# Mutating a minibinder against a pentapeptide repeat protein

The target is a pentapeptide repeat protein from Cyanophyceae.

Target sequence: MTGADLFGASLISASLSDAILRDANLFSANLTWTACHRTDFTGATLNHMNASSASFTNATLNFFEYAILIFANFERAVGKLSLRSQSNLLWNTTMPDGTVEKGPYIRN

Starting binder, the first reference: SDELFDIELNPEGLEVLIRFIEDAADILNEYRDDLSEEDKKAAKEVMSAAREAEKKGNDPSALKKVSKKTLDRFFEAFRKALEKKRAEQ

In silico complex, binder last:
Amino acid sequence: MTGADLFGASLISASLSDAILRDANLFSANLTWTACHRTDFTGATLNHMNASSASFTNATLNFFEYAILIFANFERAVGKLSLRSQSNLLWNTTMPDGTVEKGPYIRN
Amino acid sequence: SDELFDIELNPEGLEVLIRFIEDAADILNEYRDDLSEEDKKAAKEVMSAAREAEKKGNDPSALKKVSKKTLDRFFEAFRKALEKKRAEQ
């Protein structure tokens, strides 16, 4: 799935656990309730996505920008961990260190 | 921050918030029969403010007038509706 074109794709309730999505285009994709456990997003475009209630536990992240990350779980994620910047919406979001951003939180 | 809302309403943050409100409103409308009257009132107020902000070129003024209590109620109503939608899938 390296370099996959998933622009605006609906992946609601999908399982992408253990997937390799390096350099994939997930711009505006909807990952509501998606399982992304140990998924490799190195170099992926994750902007403008809806990741409500998605799980990214142990995933390798690229930058999220302008994303809806409410109820998402990033526990033990690695890579680009700057979730509290670039205008992402956080609310009850589990951060990589296991703490919870109660939110609602949006900062540039 | 220990505040209930830590939302920066610069142009970038406002765009994300409006997009979320519009998406959330669709789900809330889908489950409107399960909403309390207080939830419906909060949803109407938040949606009206988001529409006004968007109409004026992403001017945050209307959204800044929405109380933190009303915004919190909106988010909580959405959480409940989303959980119900999940259970139906």

Every structure and binding outcome here is computed by a model, not measured.

1. Q: Is the Lys85→Asp mutant predicted to strengthen or weaken binding? A: To weaken it. Lys85, in the binder's helix 4, rests against target Trp33, and aspartate loses that contact, probably because it is too short to lie along the ring.

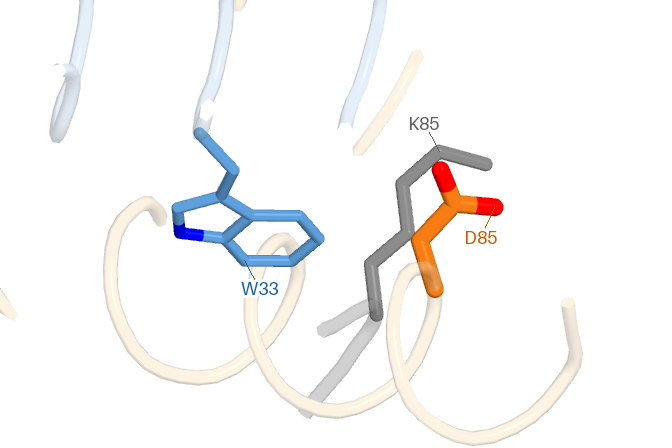
Lys85→Asp near target Trp33, with the old side chain gray, the new one orange and the target's residues blue. Each close-up shows one of several predicted models, with close polar atoms joined by dashes; the text counts only contacts that most of the models share.

2. Q: Does Arg86→Lys make a better binder? A: No, predicted binding is about the same. Both side chains reach from helix 4 to target Trp33, suggesting that one long, positive residue can replace the other.

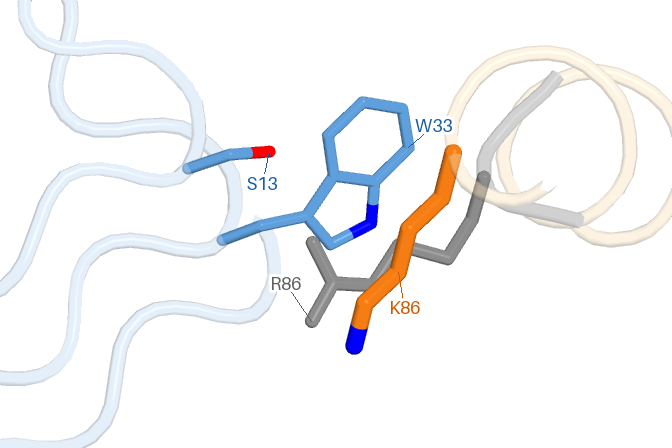
Arg86→Lys with target Ser13 and Trp33.

3. Q: Does Phe75→Trp hurt binding? A: Yes, it is predicted to. Phe75, in helix 4, touches target Trp91 and Pro104, while tryptophan keeps only Trp91. Binder Asp6 and Glu8 also lose their backbone hydrogen bonds to target Ile106, so the larger ring may disturb their loop.

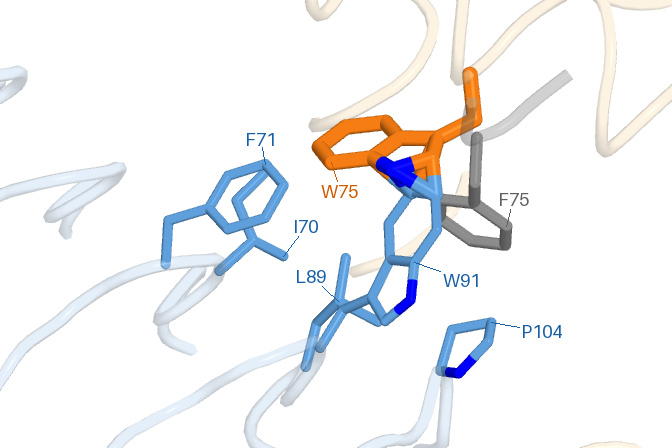
Phe75→Trp with target Ile70, Phe71, Leu89, Trp91 and Pro104.

4. Q: Is Phe20→Ile predicted to strengthen or weaken binding? A: To weaken it greatly. Phe20, in helix 1, sits against a hydrophobic patch of target Ile68, Ile70 and Leu89. The mutant cannot be placed reliably on the target, perhaps because a smaller, branched side chain cannot cover that patch.

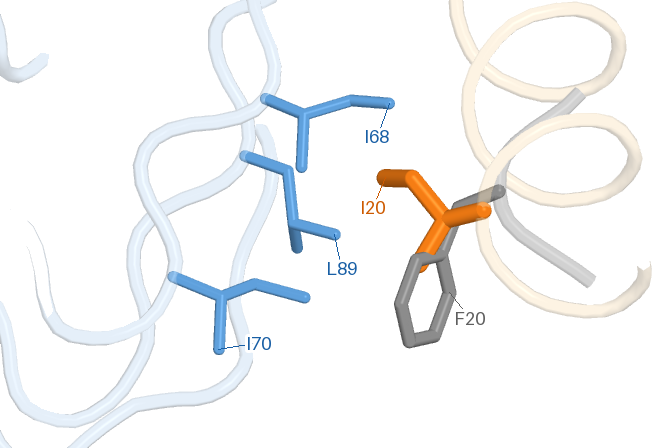
Phe20→Ile with target Ile68, Ile70 and Leu89.

5. Q: Does Arg86→Asn make a better binder? A: No, a worse one, by prediction. Asparagine still touches target Trp33, so the contacts don't explain the drop. Since lysine is tolerated here, length or positive charge may matter.

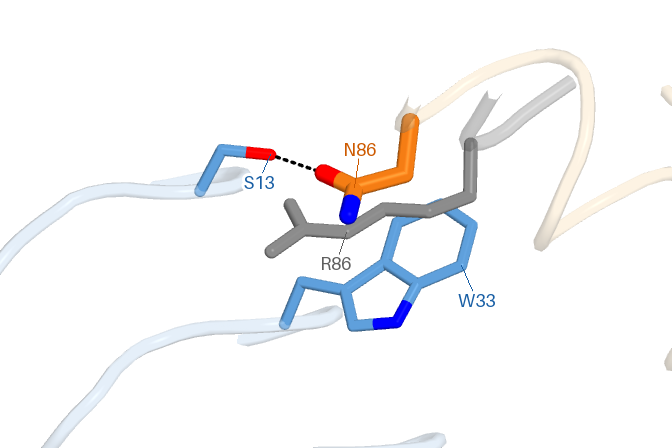
Arg86→Asn with target Ser13 and Trp33.

6. Q: Does Glu12→Trp hurt binding? A: Yes, modelled binding weakens. Either residue meets target Tyr66 from helix 1, so the big ring gains no new partner. Elsewhere, binder Ile7, Leu82 and Gln89 lose touch with target Pro104, Phe71 and Trp33, respectively.

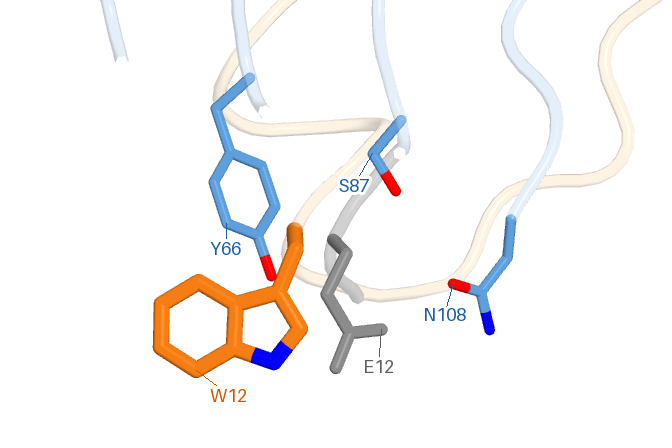
Glu12→Trp with target Tyr66, Ser87 and Asn108.

7. Q: Is Glu8→Met predicted to strengthen or weaken binding? A: Neither; it stays about the same. In the binder's opening loop, Glu8 touches target Arg107 and hydrogen-bonds to the target backbone at Ile106 and Asn108. Methionine keeps none of this. New contacts may compensate: binder Val16 reaches target Ile106, and binder Asp23 hydrogen-bonds to target Asn50.

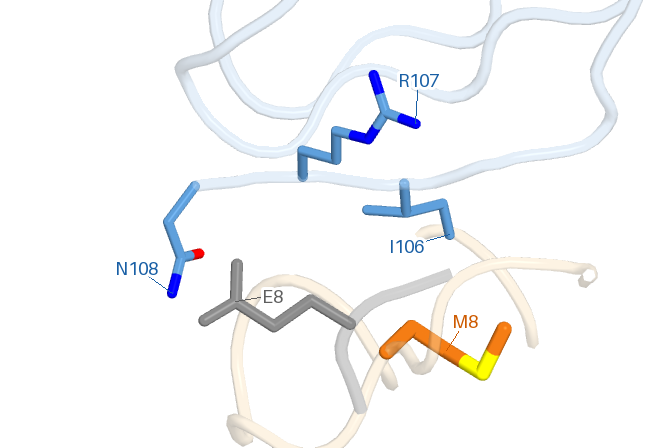
Glu8→Met with target Ile106, Arg107 and Asn108.

8. Q: Does Phe5→Leu make a better binder? A: No, predicted binding is essentially unchanged. Phe5, in the same loop, lies against target Pro104, which leucine only grazes. Among other shifts, binder Glu8 gains a salt bridge to target Arg107 and binder Leu9 meets target Ile106, possibly offsetting the loss.

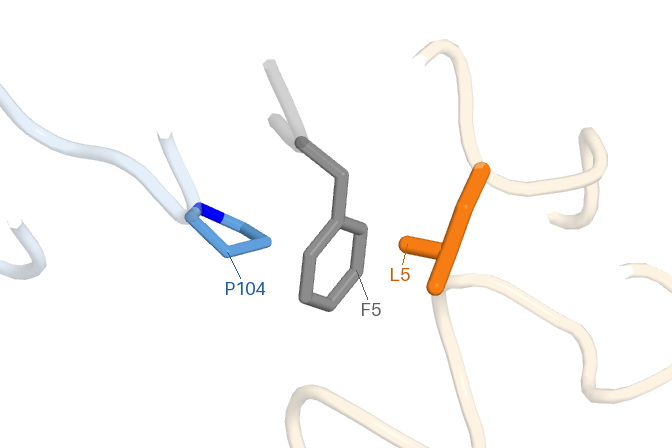
Phe5→Leu near target Pro104, with the old binder overlaid on the new pose.

9. Q: Does Gly13→His hurt binding? A: Yes, it is expected to. Gly13, in helix 1, just brushes target Ser87 and Ile106. Histidine reaches target Tyr66, but the binder shifts, and its Glu8 loses the backbone bond to target Ile106. There may be too little room here for a ring.

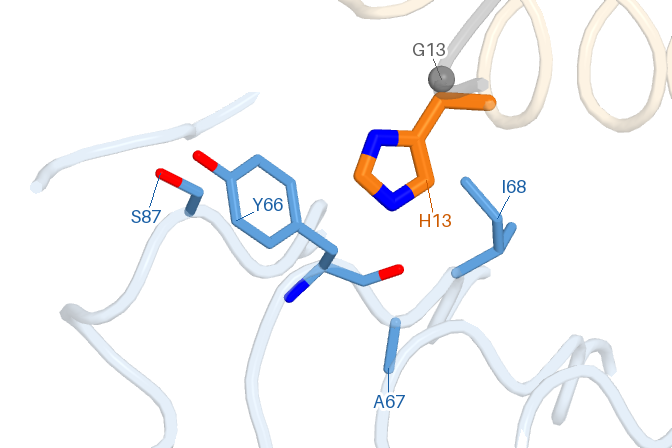
Gly13→His with target Tyr66, Ala67, Ile68 and Ser87, with the old binder overlaid on the new pose.

10. Q: Is Glu12→Ile predicted to strengthen or weaken binding? A: To weaken it. The contact with target Tyr66 survives, but the binder's loop loses a contact with target Tyr105 and a hydrogen bond to target Asn108. Since tryptophan also fares worse, this position may prefer a polar or acidic residue.

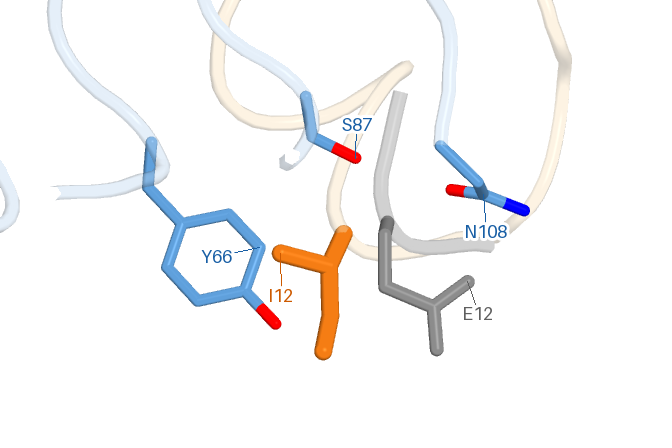
Glu12→Ile with target Tyr66, Ser87 and Asn108.

11. Q: Does Phe5→Tyr make a better binder? A: Yes, a far better one by prediction, and it becomes the reference. Tyrosine gives up target Pro104 and finds no lasting partner, so its own contacts don't explain the gain. The benefit may be indirect, as binder Val16 now meets target Ile106 and binder Phe75 meets target Leu89.

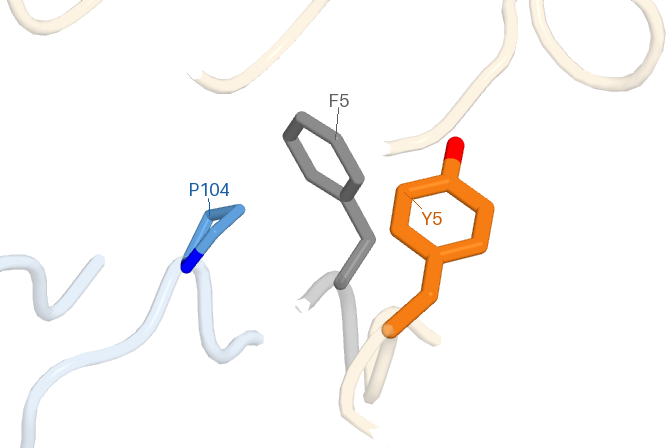
Phe5→Tyr near target Pro104.

12. Q: Does Phe20→Tyr hurt binding? A: Yes, predicted binding falls sharply. Phenylalanine's fit against target Ile68, Ile70 and Leu89 gives way to an uncertain placement of the binder. The added hydroxyl is probably costly to bury in so greasy a patch.

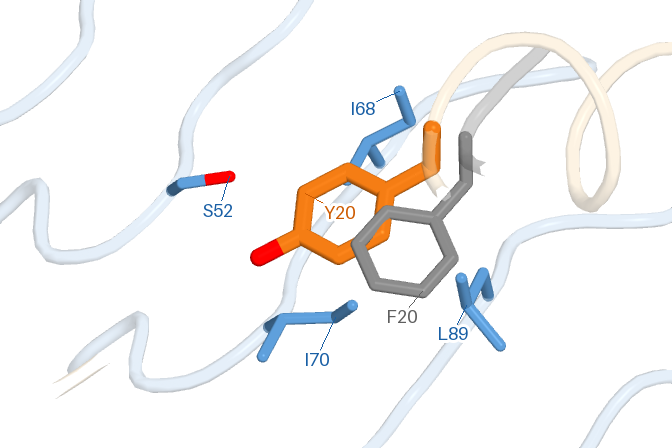
Phe20→Tyr with target Ser52, Ile68, Ile70 and Leu89.

13. Q: Is Asn10→Ser predicted to strengthen or weaken binding? A: To weaken it greatly. Asn10, in the loop before helix 1, only skims target Ser87 and Asn108, and serine holds no consistent contact. Binder Phe75 loses target Leu89, but that hardly explains so large a drop. Asparagine may help shape the start of the helix.

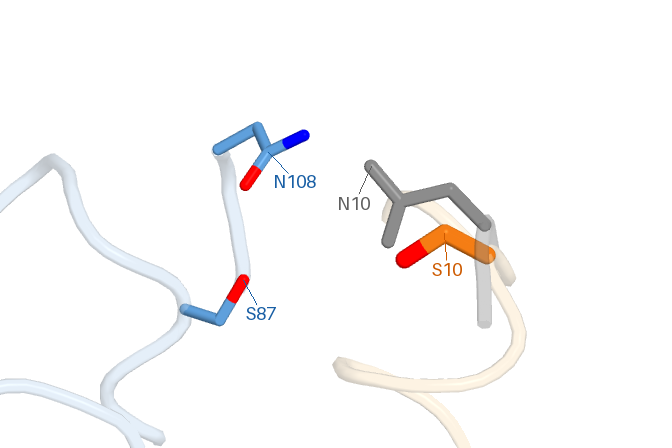
Asn10→Ser with target Ser87 and Asn108.

14. Q: Does Arg19→Ser make a better binder? A: No, it is modelled as far worse. From helix 1, Arg19 leans on target His48 and hydrogen-bonds to the backbone of target Tyr66. Serine does neither, presumably for lack of reach.

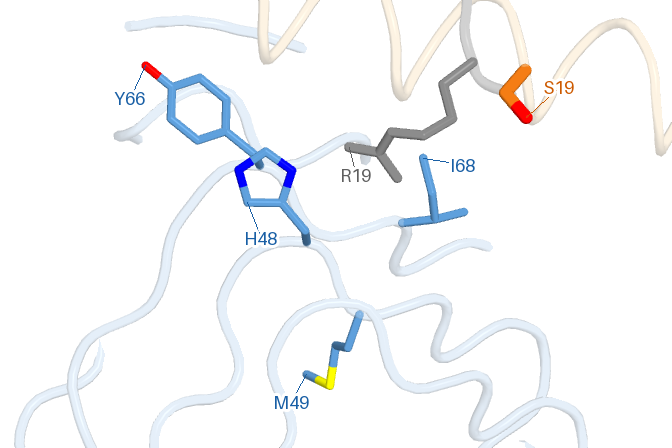
Arg19→Ser with target His48, Met49, Tyr66 and Ile68.

15. Q: Does Asp23→Leu hurt binding? A: No, it is predicted to help, and it joins Tyr5 in the new reference. Asp23, in helix 1, scarcely reaches target Asn50 and Ile68, whereas leucine settles against Asn50. Binder Glu15 and Arg19 also gain hydrogen bonds to target His48. An uncharged, helix-friendly residue may better suit this edge of the hydrophobic patch.

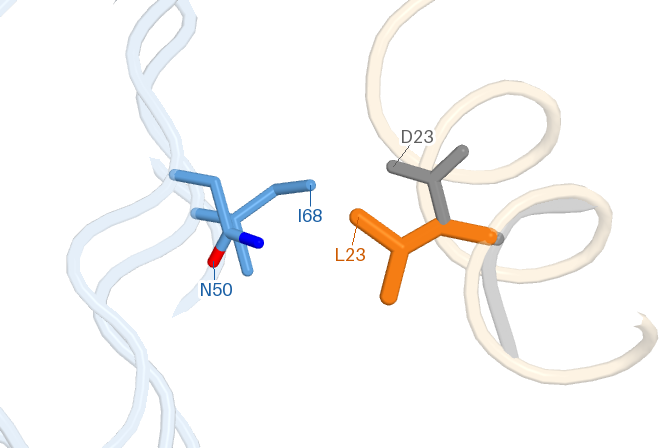
Asp23→Leu with target Asn50 and Ile68.

16. Q: Is Lys85→Phe predicted to strengthen or weaken binding? A: To weaken it greatly. Phenylalanine still touches target Trp33, but binder Leu23 loses target Asn50, and binder Phe78 replaces Phe75 against target Ile70. Together with the aspartate mutant, this suggests that lysine's flexible chain or positive charge matters.

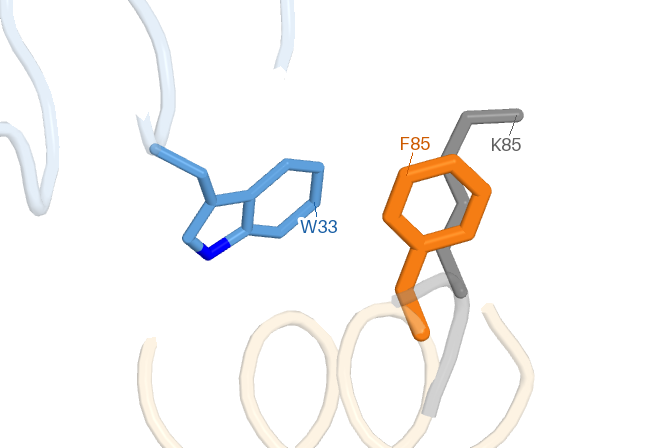
Lys85→Phe near target Trp33.

17. Q: Does Leu82→Met make a better binder? A: No, predicted binding is far weaker. Leu82, in helix 4, nestles against target Thr32 and Trp33, and methionine holds neither. Both side chains are hydrophobic, so leucine's branched shape is the likely difference.

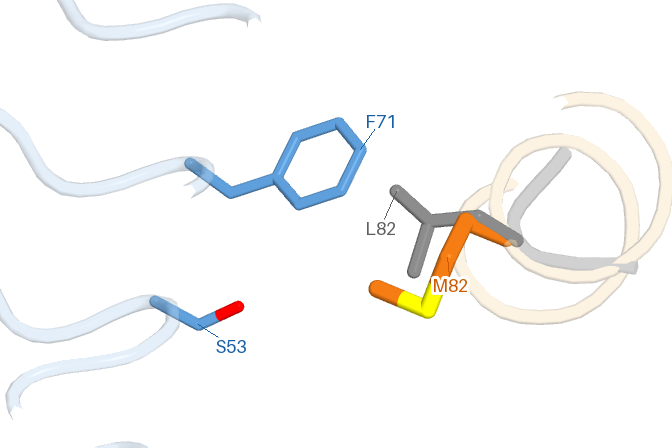
Leu82→Met with target Ser53 and Phe71, with the old binder overlaid on the new pose.

The best design carries Phe5→Tyr + Asp23→Leu. It is predicted to bind far better than the starting binder, with a confidently modelled interface.

Final sequence: SDELYDIELNPEGLEVLIRFIELAADILNEYRDDLSEEDKKAAKEVMSAAREAEKKGNDPSALKKVSKKTLDRFFEAFRKALEKKRAEQ

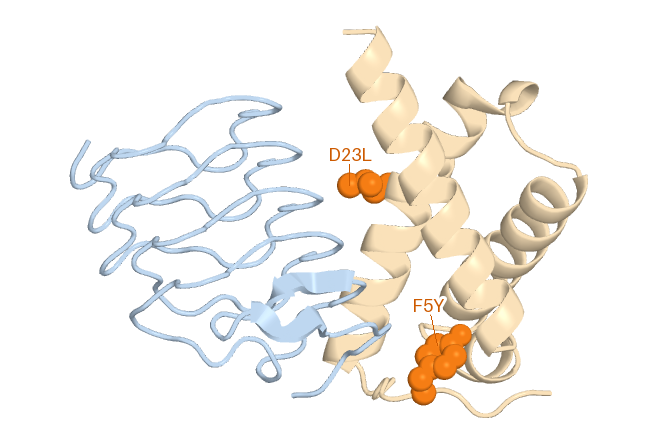
The final complex, with the target pale blue, the binder pale orange and the side chains from Phe5→Tyr + Asp23→Leu as orange spheres.

What does this target want from a binder? The predictions favor phenylalanines at binder positions 20 and 75, together covering target Ile68, Ile70, Leu89, Trp91 and Pro104. Along helix 1, they favor Glu12 beside target Tyr66, a long hydrogen-bond donor like Arg19 reaching target His48 and Tyr66, and leucine over aspartate at 23. Around target Trp33, they favor a branched Leu82 and long, positive side chains at binder positions 85 and 86.

The binder's opening loop pairs its backbone with target Ile106, and is predicted to do best with tyrosine at 5 and asparagine at 10, though neither makes much contact. Position 8 tolerates methionine. The binder changes to avoid, by these predictions, are isoleucine or tyrosine at 20, added bulk at 13 or 75, hydrophobic replacements at 12 or 85, methionine at 82, and short side chains such as serine at 10 or 19, aspartate at 85 and asparagine at 86.